The binder covers an exposed β-strand edge on Concanavalin-Br, a lectin from Canavalia brasiliensis, together with a neighbouring patch of aromatic and charged side chains.

Target sequence: ADTIVAVELDTYPNTDIGDPSYPHIGIDIKSVRSKKTAKWNMQNGKVGTAHIIYNSVGKRLSAVVSYPNGDSATVSYDVDLDNVLPEWVRVGLSASTGLYKETNTILSWSFTSKLKSNSTHETNALHFMFNQFSKDQKDLILQGDATTGTEGNLRLTRVSSNGSPQGSSVGRALFYAPVHIWESSAVVASFEATFTFLIKSPDSHPADGIAFFISNIDSSIPSGSTGRLLGLFPDAN

Starting binder sequence: ELIITLKLEPNRLTLIFQTKNSPIAFTYETYDGKPYTEKEKKRVLKKLEKIKKEILDFIEKQSQ

This is the structural model for those sequences.
């Protein structure tokens, strides 16, 4: 089974798995049942921004999701990721639809990970930035229904030729290079991710959401993980 | 088109992959701005060369 740490932008609440009864952002540690949530006033058809940060000194995973009009939601959870994640991971974006649907379009994505090593007295860092996505984006591993290139965007879930989002879809994009997310000799380990997204739906109840996730390097979409499972978890436990 | 750049500064060695609009950078940098010694530089360059090979191998697989 995959090890998943995720920040979810959950557009369709599933109260039977512990979700609040409104759209929310959440921090998921190895379970779709979020450890911490915050109310999120999702704006249909507007471009939003998600910003995620963590460092090993504070041991606090934080996310802010915001829109240009100043609306924002913030969630934080204290967790020592050294005790949760393998030393080497991949990072990705995931989304799903179910009975109800939405577009899950990514317009940009950047990521920085740093390790400050005491043994070598140096910092090593990985940084990537996608300001647009090409049709042949060789540094991404695309899974499920995810595609790149249409209007320069990354579409995580299926959209028909006339622009209509489709249900029962799941897709993920992982940055190809493994990330050294922690090391026992490191004084400080940190990462920061930012992505911009467009969730749009003709439905009064769009579903299901987008997540930034960190996983084991060989992670794949769990069977049956459309809908509330966000392409990340095999079940609701 | 892929452009690969190795930027060598006394205290910072950076391997950059540039596709059209998607830069990827791997950087090693000393804490205090102290220049790397020649031995340390060789160690870091070996790490960067391994990264370069892994990325190029992956890109080649994707083209098949």
């Amino acid at each position: 089974a995959d090890t998943i740490v995720a920040v979810e932008l959950d557009t369709y609440p599933n109260t039977d798995i512990g979700d609040p009864s409104y759209p929310h952002i959440g921090i998921d540690i190895k379970s779709v049942r979020s450890k911490k949530t915050a109310k999120w006033n999702m704006q249909n058809g507007k471009v939003g921004t998600a910003h995620i940060i963590y460092n090993s000194v504070g041991k606090r995973l934080s996310a802010v999701v915001s829109y240009p009009n100043g609306d924002s939601a913030t969630v934080s959870y204290d967790v020592d990721l050294d005790n949760v994640l393998p030393e080497w991971v991949r990072v990705g974006l995931s989304a799903s639809t179910g009975l109800y649907k939405e577009t899950n379009t990514i317009l940009s994505w950047s990521f920085t990970s740093k390790l400050k090593s005491n043994s070598t007295h140096e910092t090593n860092a990985l940084h990537f930035m996608f300001n647009q996505f090409s049709k042949d984006q060789k540094d991404l591993i695309l899974q499920g229904d995810a595609t790149t290139g249409t209007e320069g965007n990354l579409r995580l879930t299926r959209v028909s030729s006339n622009g209509s989002p489709q249900g029962s879809s799941v897709g993920r994009a992982l940055f190809y290079a493994p990330v050294h997310i922690w090391e026992s000799s490191a004084v400080v380990a940190s990462f920061e991710a930012t992505f911009t997204f467009l969730i749009k739906s003709p439905d009064s109840h769009p579903a299901d959401g987008i997540a930034f996730f960190i996983s084991n390097i060989d992670s794949s979409i769990p069977s049956g993980s459309t809908g509330r499972l966000l392409g990340l978890f095999p079940d609701a436990n | 088109e892929l452009i690969i750049t190795l930027k060598l500064e006394p205290n910072r060695l950076t391997l950059i992959f540039q596709t059209k609009n998607s830069p990827i950078a791997f950087t090693y940098e000393t804490y205090d701005g102290k220049p790397y010694t020649e031995k340390e530089k060789k160690r870091v360059l070996k790490k960067l060369e391994k990264i370069k090979k892994e990325i190029l191998d992956f890109i080649e697989k994707q083209s098949q």

The third strand of this 64-residue minibinder pairs with the target through backbone hydrogen bonds to M129, H127, A125 and T123, and the following loop continues the pairing to H121. The binder's helix lies against target K138, I141 and Y176. All structures and binding effects here are model predictions, and experiments might show something different. Each mutant is made from, and compared with, the best design so far, called the incumbent.

## Mutant 1: A25M and F26Y

Predicted affinity goes up with A25M and F26Y. In the binder's pairing strand, M25 keeps the backbone hydrogen bond to target H127 and adds contact that alanine lacks, while Y26 rests on target L126 as phenylalanine does. Methionine's reach may help, but neither substitution is tested alone. Both enter the incumbent.

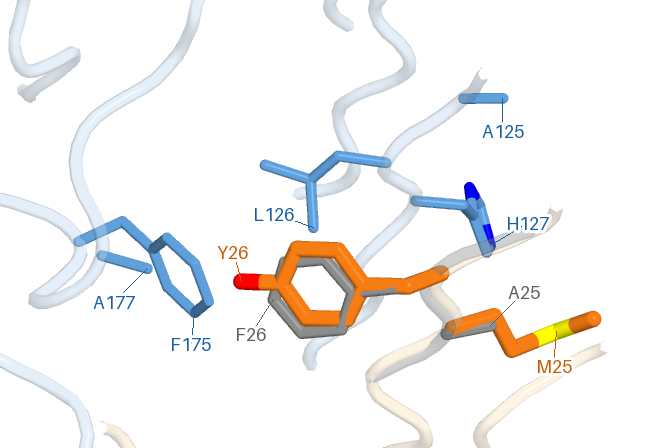
A25M and F26Y near target L126, H127 and F175, with old side chains gray, new ones orange and target residues blue. Each close-up shows one of several predicted models, with close polar atoms joined by dashes; some don't hold up in repeat predictions, and the text doesn't count them.

## Mutant 2: Y28F and Q62F

For binding to the target, Y28F with Q62F is predicted to be highly detrimental. Binder strand residue 28 loses its hydroxyl but still touches target N124. In the helix, F62 meets target I141, giving up glutamine's contact with K138 and hydrogen bond to the L140 backbone. Either lost polar group could matter, and new contacts elsewhere do not compensate. The pair is discarded.

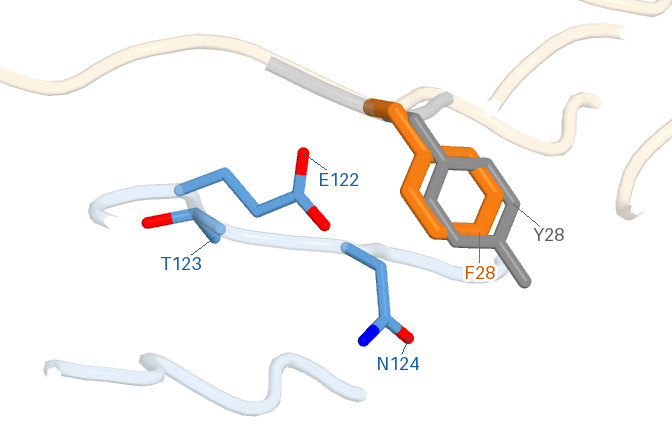
Y28F beside target E122, T123 and N124.

## Mutant 3: F58V and I59D

Per the model, F58V with I59D probably impairs recognition severely. In the incumbent's helix, F58 lies against target I141 and Y176, and I59 grazes target K138. The mutant cannot be placed reliably, so its contacts are unknown. Removing a ring and charging a hydrophobic position may disrupt the interface or the binder's fold. The incumbent stands.

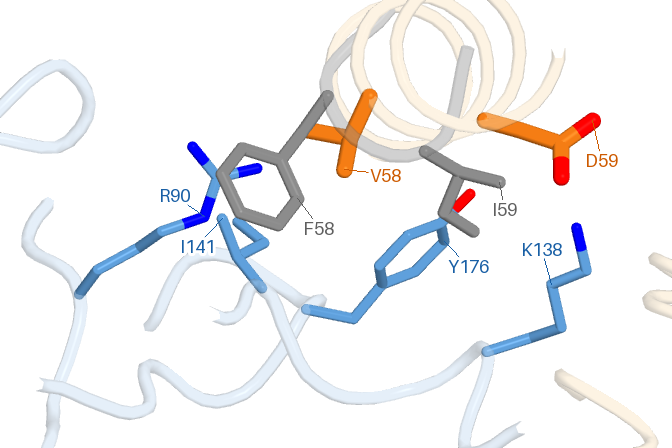
F58V and I59D near target K138, I141 and Y176, with the old binder laid onto the new pose.

## Mutant 4: Y36R and I59E

Predicted affinity falls sharply with Y36R and I59E. The substitutions remove a loop tyrosine that hydrogen-bonds to target E122 and again put an acid at helix position 59. No dependable binding geometry emerges. Position 59 may need to stay nonpolar despite the nearby target K138, although Y36R could equally be responsible. Neither is kept.

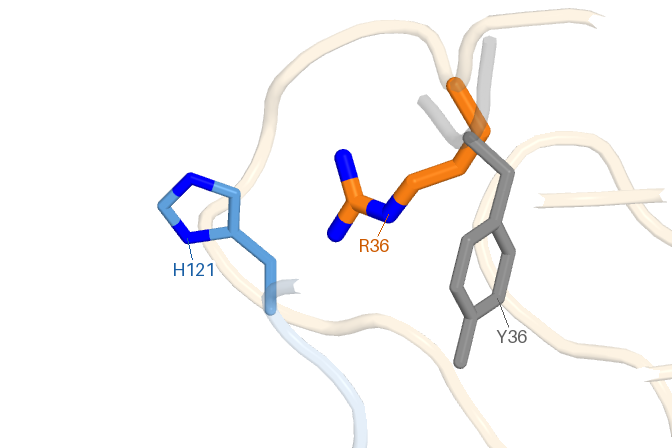
Y36R near target H121, with the old binder superimposed on the new pose.

## Mutant 5: M25E and Y31L

For binding, M25E with Y31L is computed to be neutral. Binder E25 retains the backbone bond and packing with target H127. In the loop, L31 loses tyrosine's hydrogen bond to the target S117 backbone but preserves contact with K116, H121 and E122, suggesting that the bond is dispensable. The incumbent is unchanged.

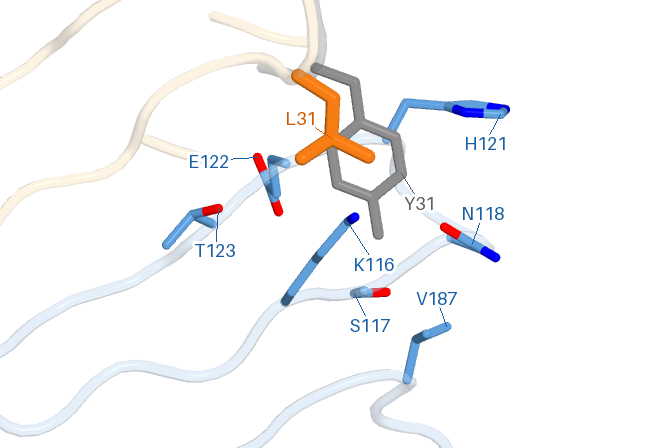
Y31L among target K116, S117, H121 and E122.

## Mutant 6: Y31E

Per the model, Y31E probably leaves recognition intact. Glutamate keeps the loop's packing and backbone pairing, and trades the hydrogen bond to target S117 for another to H121. An aromatic ring thus appears unnecessary here, but without a gain the binder keeps Y31.

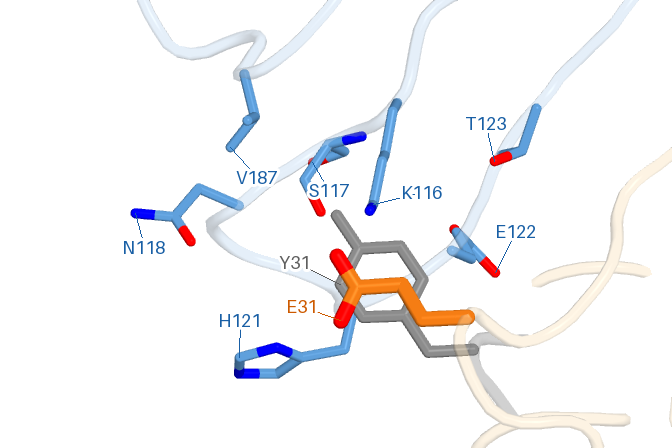
Y31E among target K116, S117, H121 and E122.

## Mutant 7: K20Y

Predicted affinity for the K20Y variant stays about the same. The binder's loop lysine only brushes target Q132, whereas tyrosine settles against S134. Contacts shift elsewhere too: binder T19 gains a hydrogen bond to target D139, for example, while binder M25 and Q62 lose packing. These changes may offset one another, and K20Y is not retained.

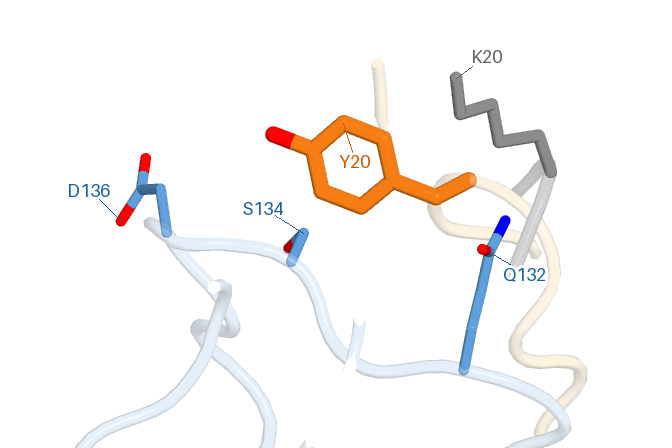
K20Y near target Q132, S134 and D136.

## Mutant 8: Y26L and T27F

Y26L with T27F is expected to be strongly detrimental to binding. In the pairing strand, L26 still meets target L126, and F27 keeps the backbone bond to target A125 while adding contact there. These contacts do not explain the loss. Removing an aromatic ring or a strand-favoring, β-branched threonine might unsettle the strand. Both substitutions are dropped.

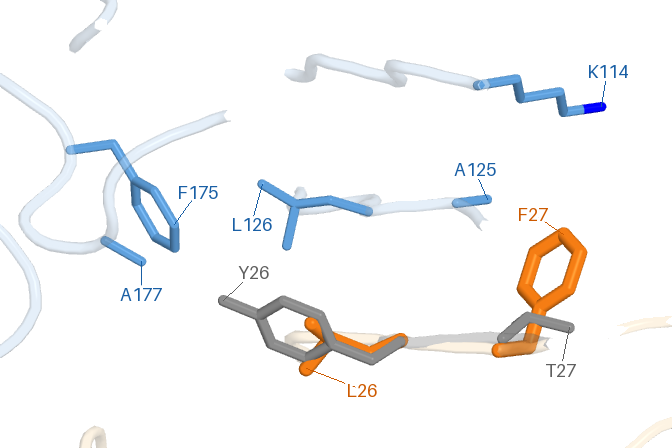
Y26L and T27F near target A125, L126 and F175.

## Mutant 9: E29N

Per the model, E29N probably impairs recognition greatly. This strand position keeps its backbone bond to target T123. Elsewhere, binder Q62 loses its packing with target K138 and some other contacts form, none of which clearly accounts for so large an effect. The lost charge or asparagine's low strand propensity may contribute. The binder keeps E29.

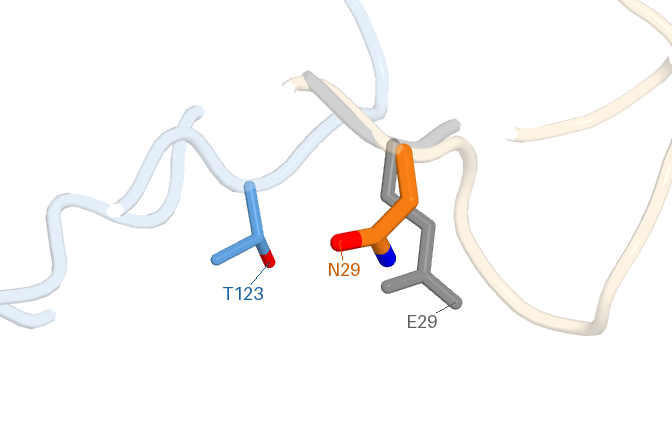
E29N opposite target T123.

## Mutant 10: P23R

Predicted affinity for the P23R variant goes up. Near the start of the pairing strand, both residues touch target M129 and share a backbone hydrogen bond with it, so the contacts offer no explanation. Proline lacks an amide hydrogen and restricts backbone geometry, and its removal plausibly allows a more regular strand. R23 joins the incumbent.

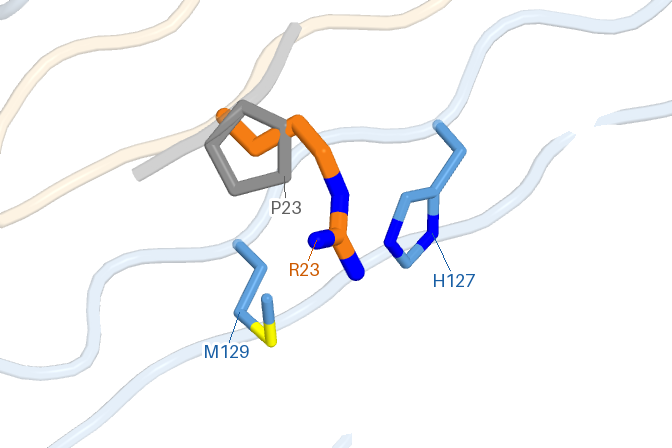
P23R beside target H127 and M129.

## Mutant 11: R23N

For binding to the target, R23N is modelled as neutral. Asparagine keeps the backbone bond to target M129 but no longer leans on that residue, and binder S22 gains a hydrogen bond to target D139. The similar result from a short, uncharged residue suggests that the preceding gain comes from losing proline. R23 stays.

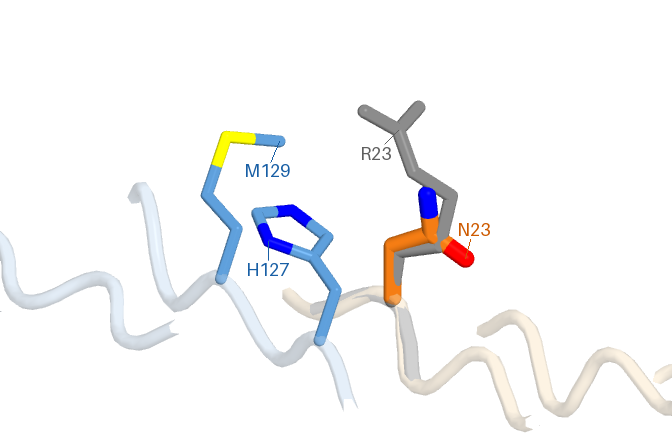
R23N beside target H127 and M129.

## Mutant 12: I55W

Per the model, I55W probably enhances recognition slightly. From the binder's helix, isoleucine scarcely reaches target Y176, whereas tryptophan lies against it. The broad ring probably covers the tyrosine better, although binder F58 loses a contact with target K138. W55 is carried forward.

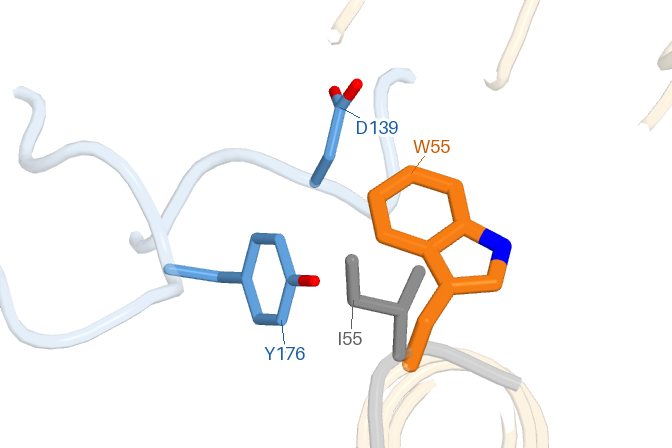
I55W near target D139 and Y176.

## Mutant 13: Y31E and I59V

Predicted affinity is essentially unchanged by Y31E with I59V. Binder E31 again exchanges the hydrogen bond to target S117 for one to H121, this time also losing contact with E122. In the helix, V59 touches target K138 as isoleucine does, so a smaller nonpolar residue seems tolerable. Neither substitution is adopted.

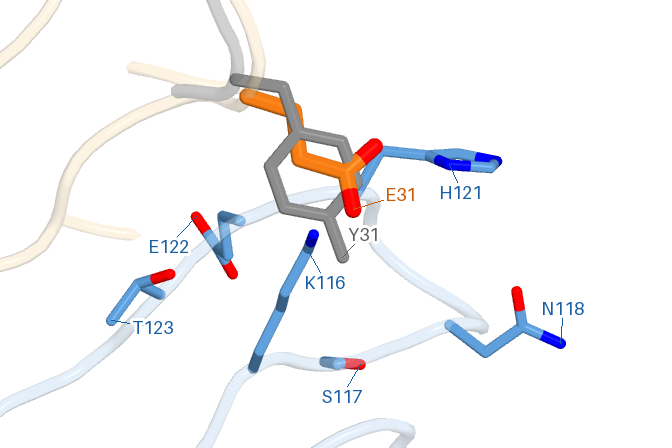
Y31E with target K116, S117, H121 and E122.

## Mutant 14: I24L

For binding, I24L is predicted to be neutral. At this strand position, leucine maintains contact with target F175 but loses it with D139. The hydrophobic contact with the ring may be the one that matters more. The incumbent retains I24.

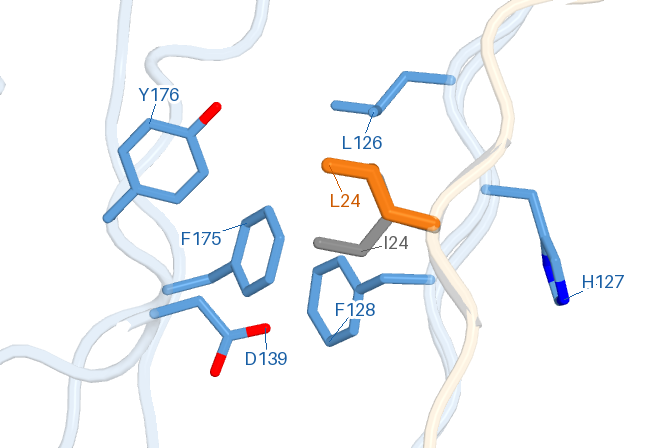
I24L among target F128, D139, F175 and Y176.

## Mutant 15: Y31Q

Per the model, Y31Q probably leaves recognition intact. Glutamine reproduces tyrosine's contacts and adds a hydrogen bond to the target E122 backbone, while binder R43 loses contact with target T120. The extra bond may earn little because it replaces bonds to water. The substitution is set aside.

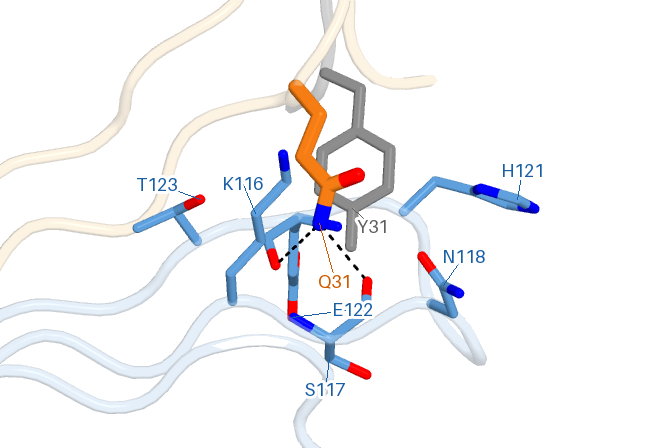
Y31Q among target K116, S117, H121 and E122.

## Mutant 16: Y31L and W55Y

Predicted affinity goes up slightly with Y31L and W55Y. Binder L31 keeps the loop's packing and backbone pairing without the bond to target S117. Y55 still presents a ring to target Y176, and binder S22 gains a hydrogen bond to target D139. The gain cannot be assigned to either substitution alone, and both are kept.

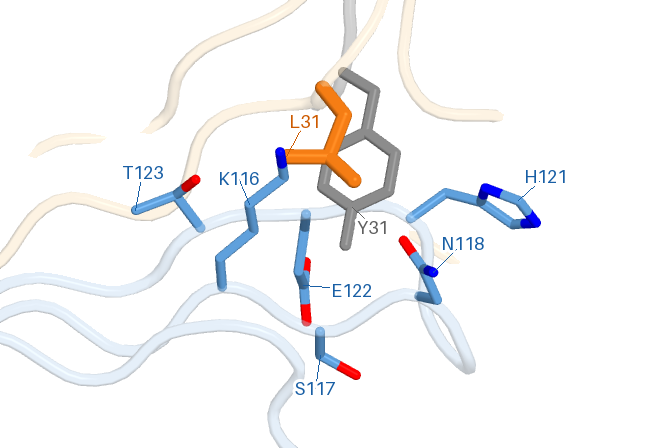
Y31L with target K116, S117, H121 and E122.

## The resulting design

The best design overall carries P23R, A25M, F26Y, Y31L and I55Y. Its predicted binding is far better than that of the starting binder, and its interface is modelled with confidence.

Final binder sequence: ELIITLKLEPNRLTLIFQTKNSRIMYTYETLDGKPYTEKEKKRVLKKLEKIKKEYLDFIEKQSQ

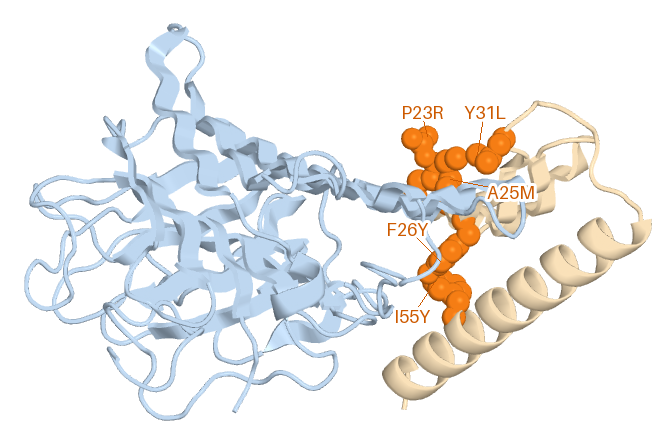
The whole final complex, with the target pale blue, the binder pale orange and side chains that differ from the start as orange spheres.

## What the target wants

The predictions favor a binder whose residues 21 to 31 pair, backbone to backbone, with the target from N131 to H121. Position 23 does better with arginine or asparagine than with proline, and position 24 accepts isoleucine or leucine against target F175. The favored strand has a long side chain at 25 beside target H127 and tyrosine at 26 on target L126. Position 31 is permissive: tyrosine, leucine, glutamate and glutamine all preserve the pairing.

On the helix, the predictions favor an aromatic residue at 55 against target Y176. The best design also retains F58 against target I141 and Y176, a nonpolar residue at 59 by target K138, and Q62 bonded to the target L140 backbone, while binder Y36 and R43 engage target E122.

The clearest single substitution to avoid is E29N. The pairs Y28F with Q62F, F58V with I59D, Y36R with I59E, and Y26L with T27F are also strongly disfavored, though the blame within each remains unresolved.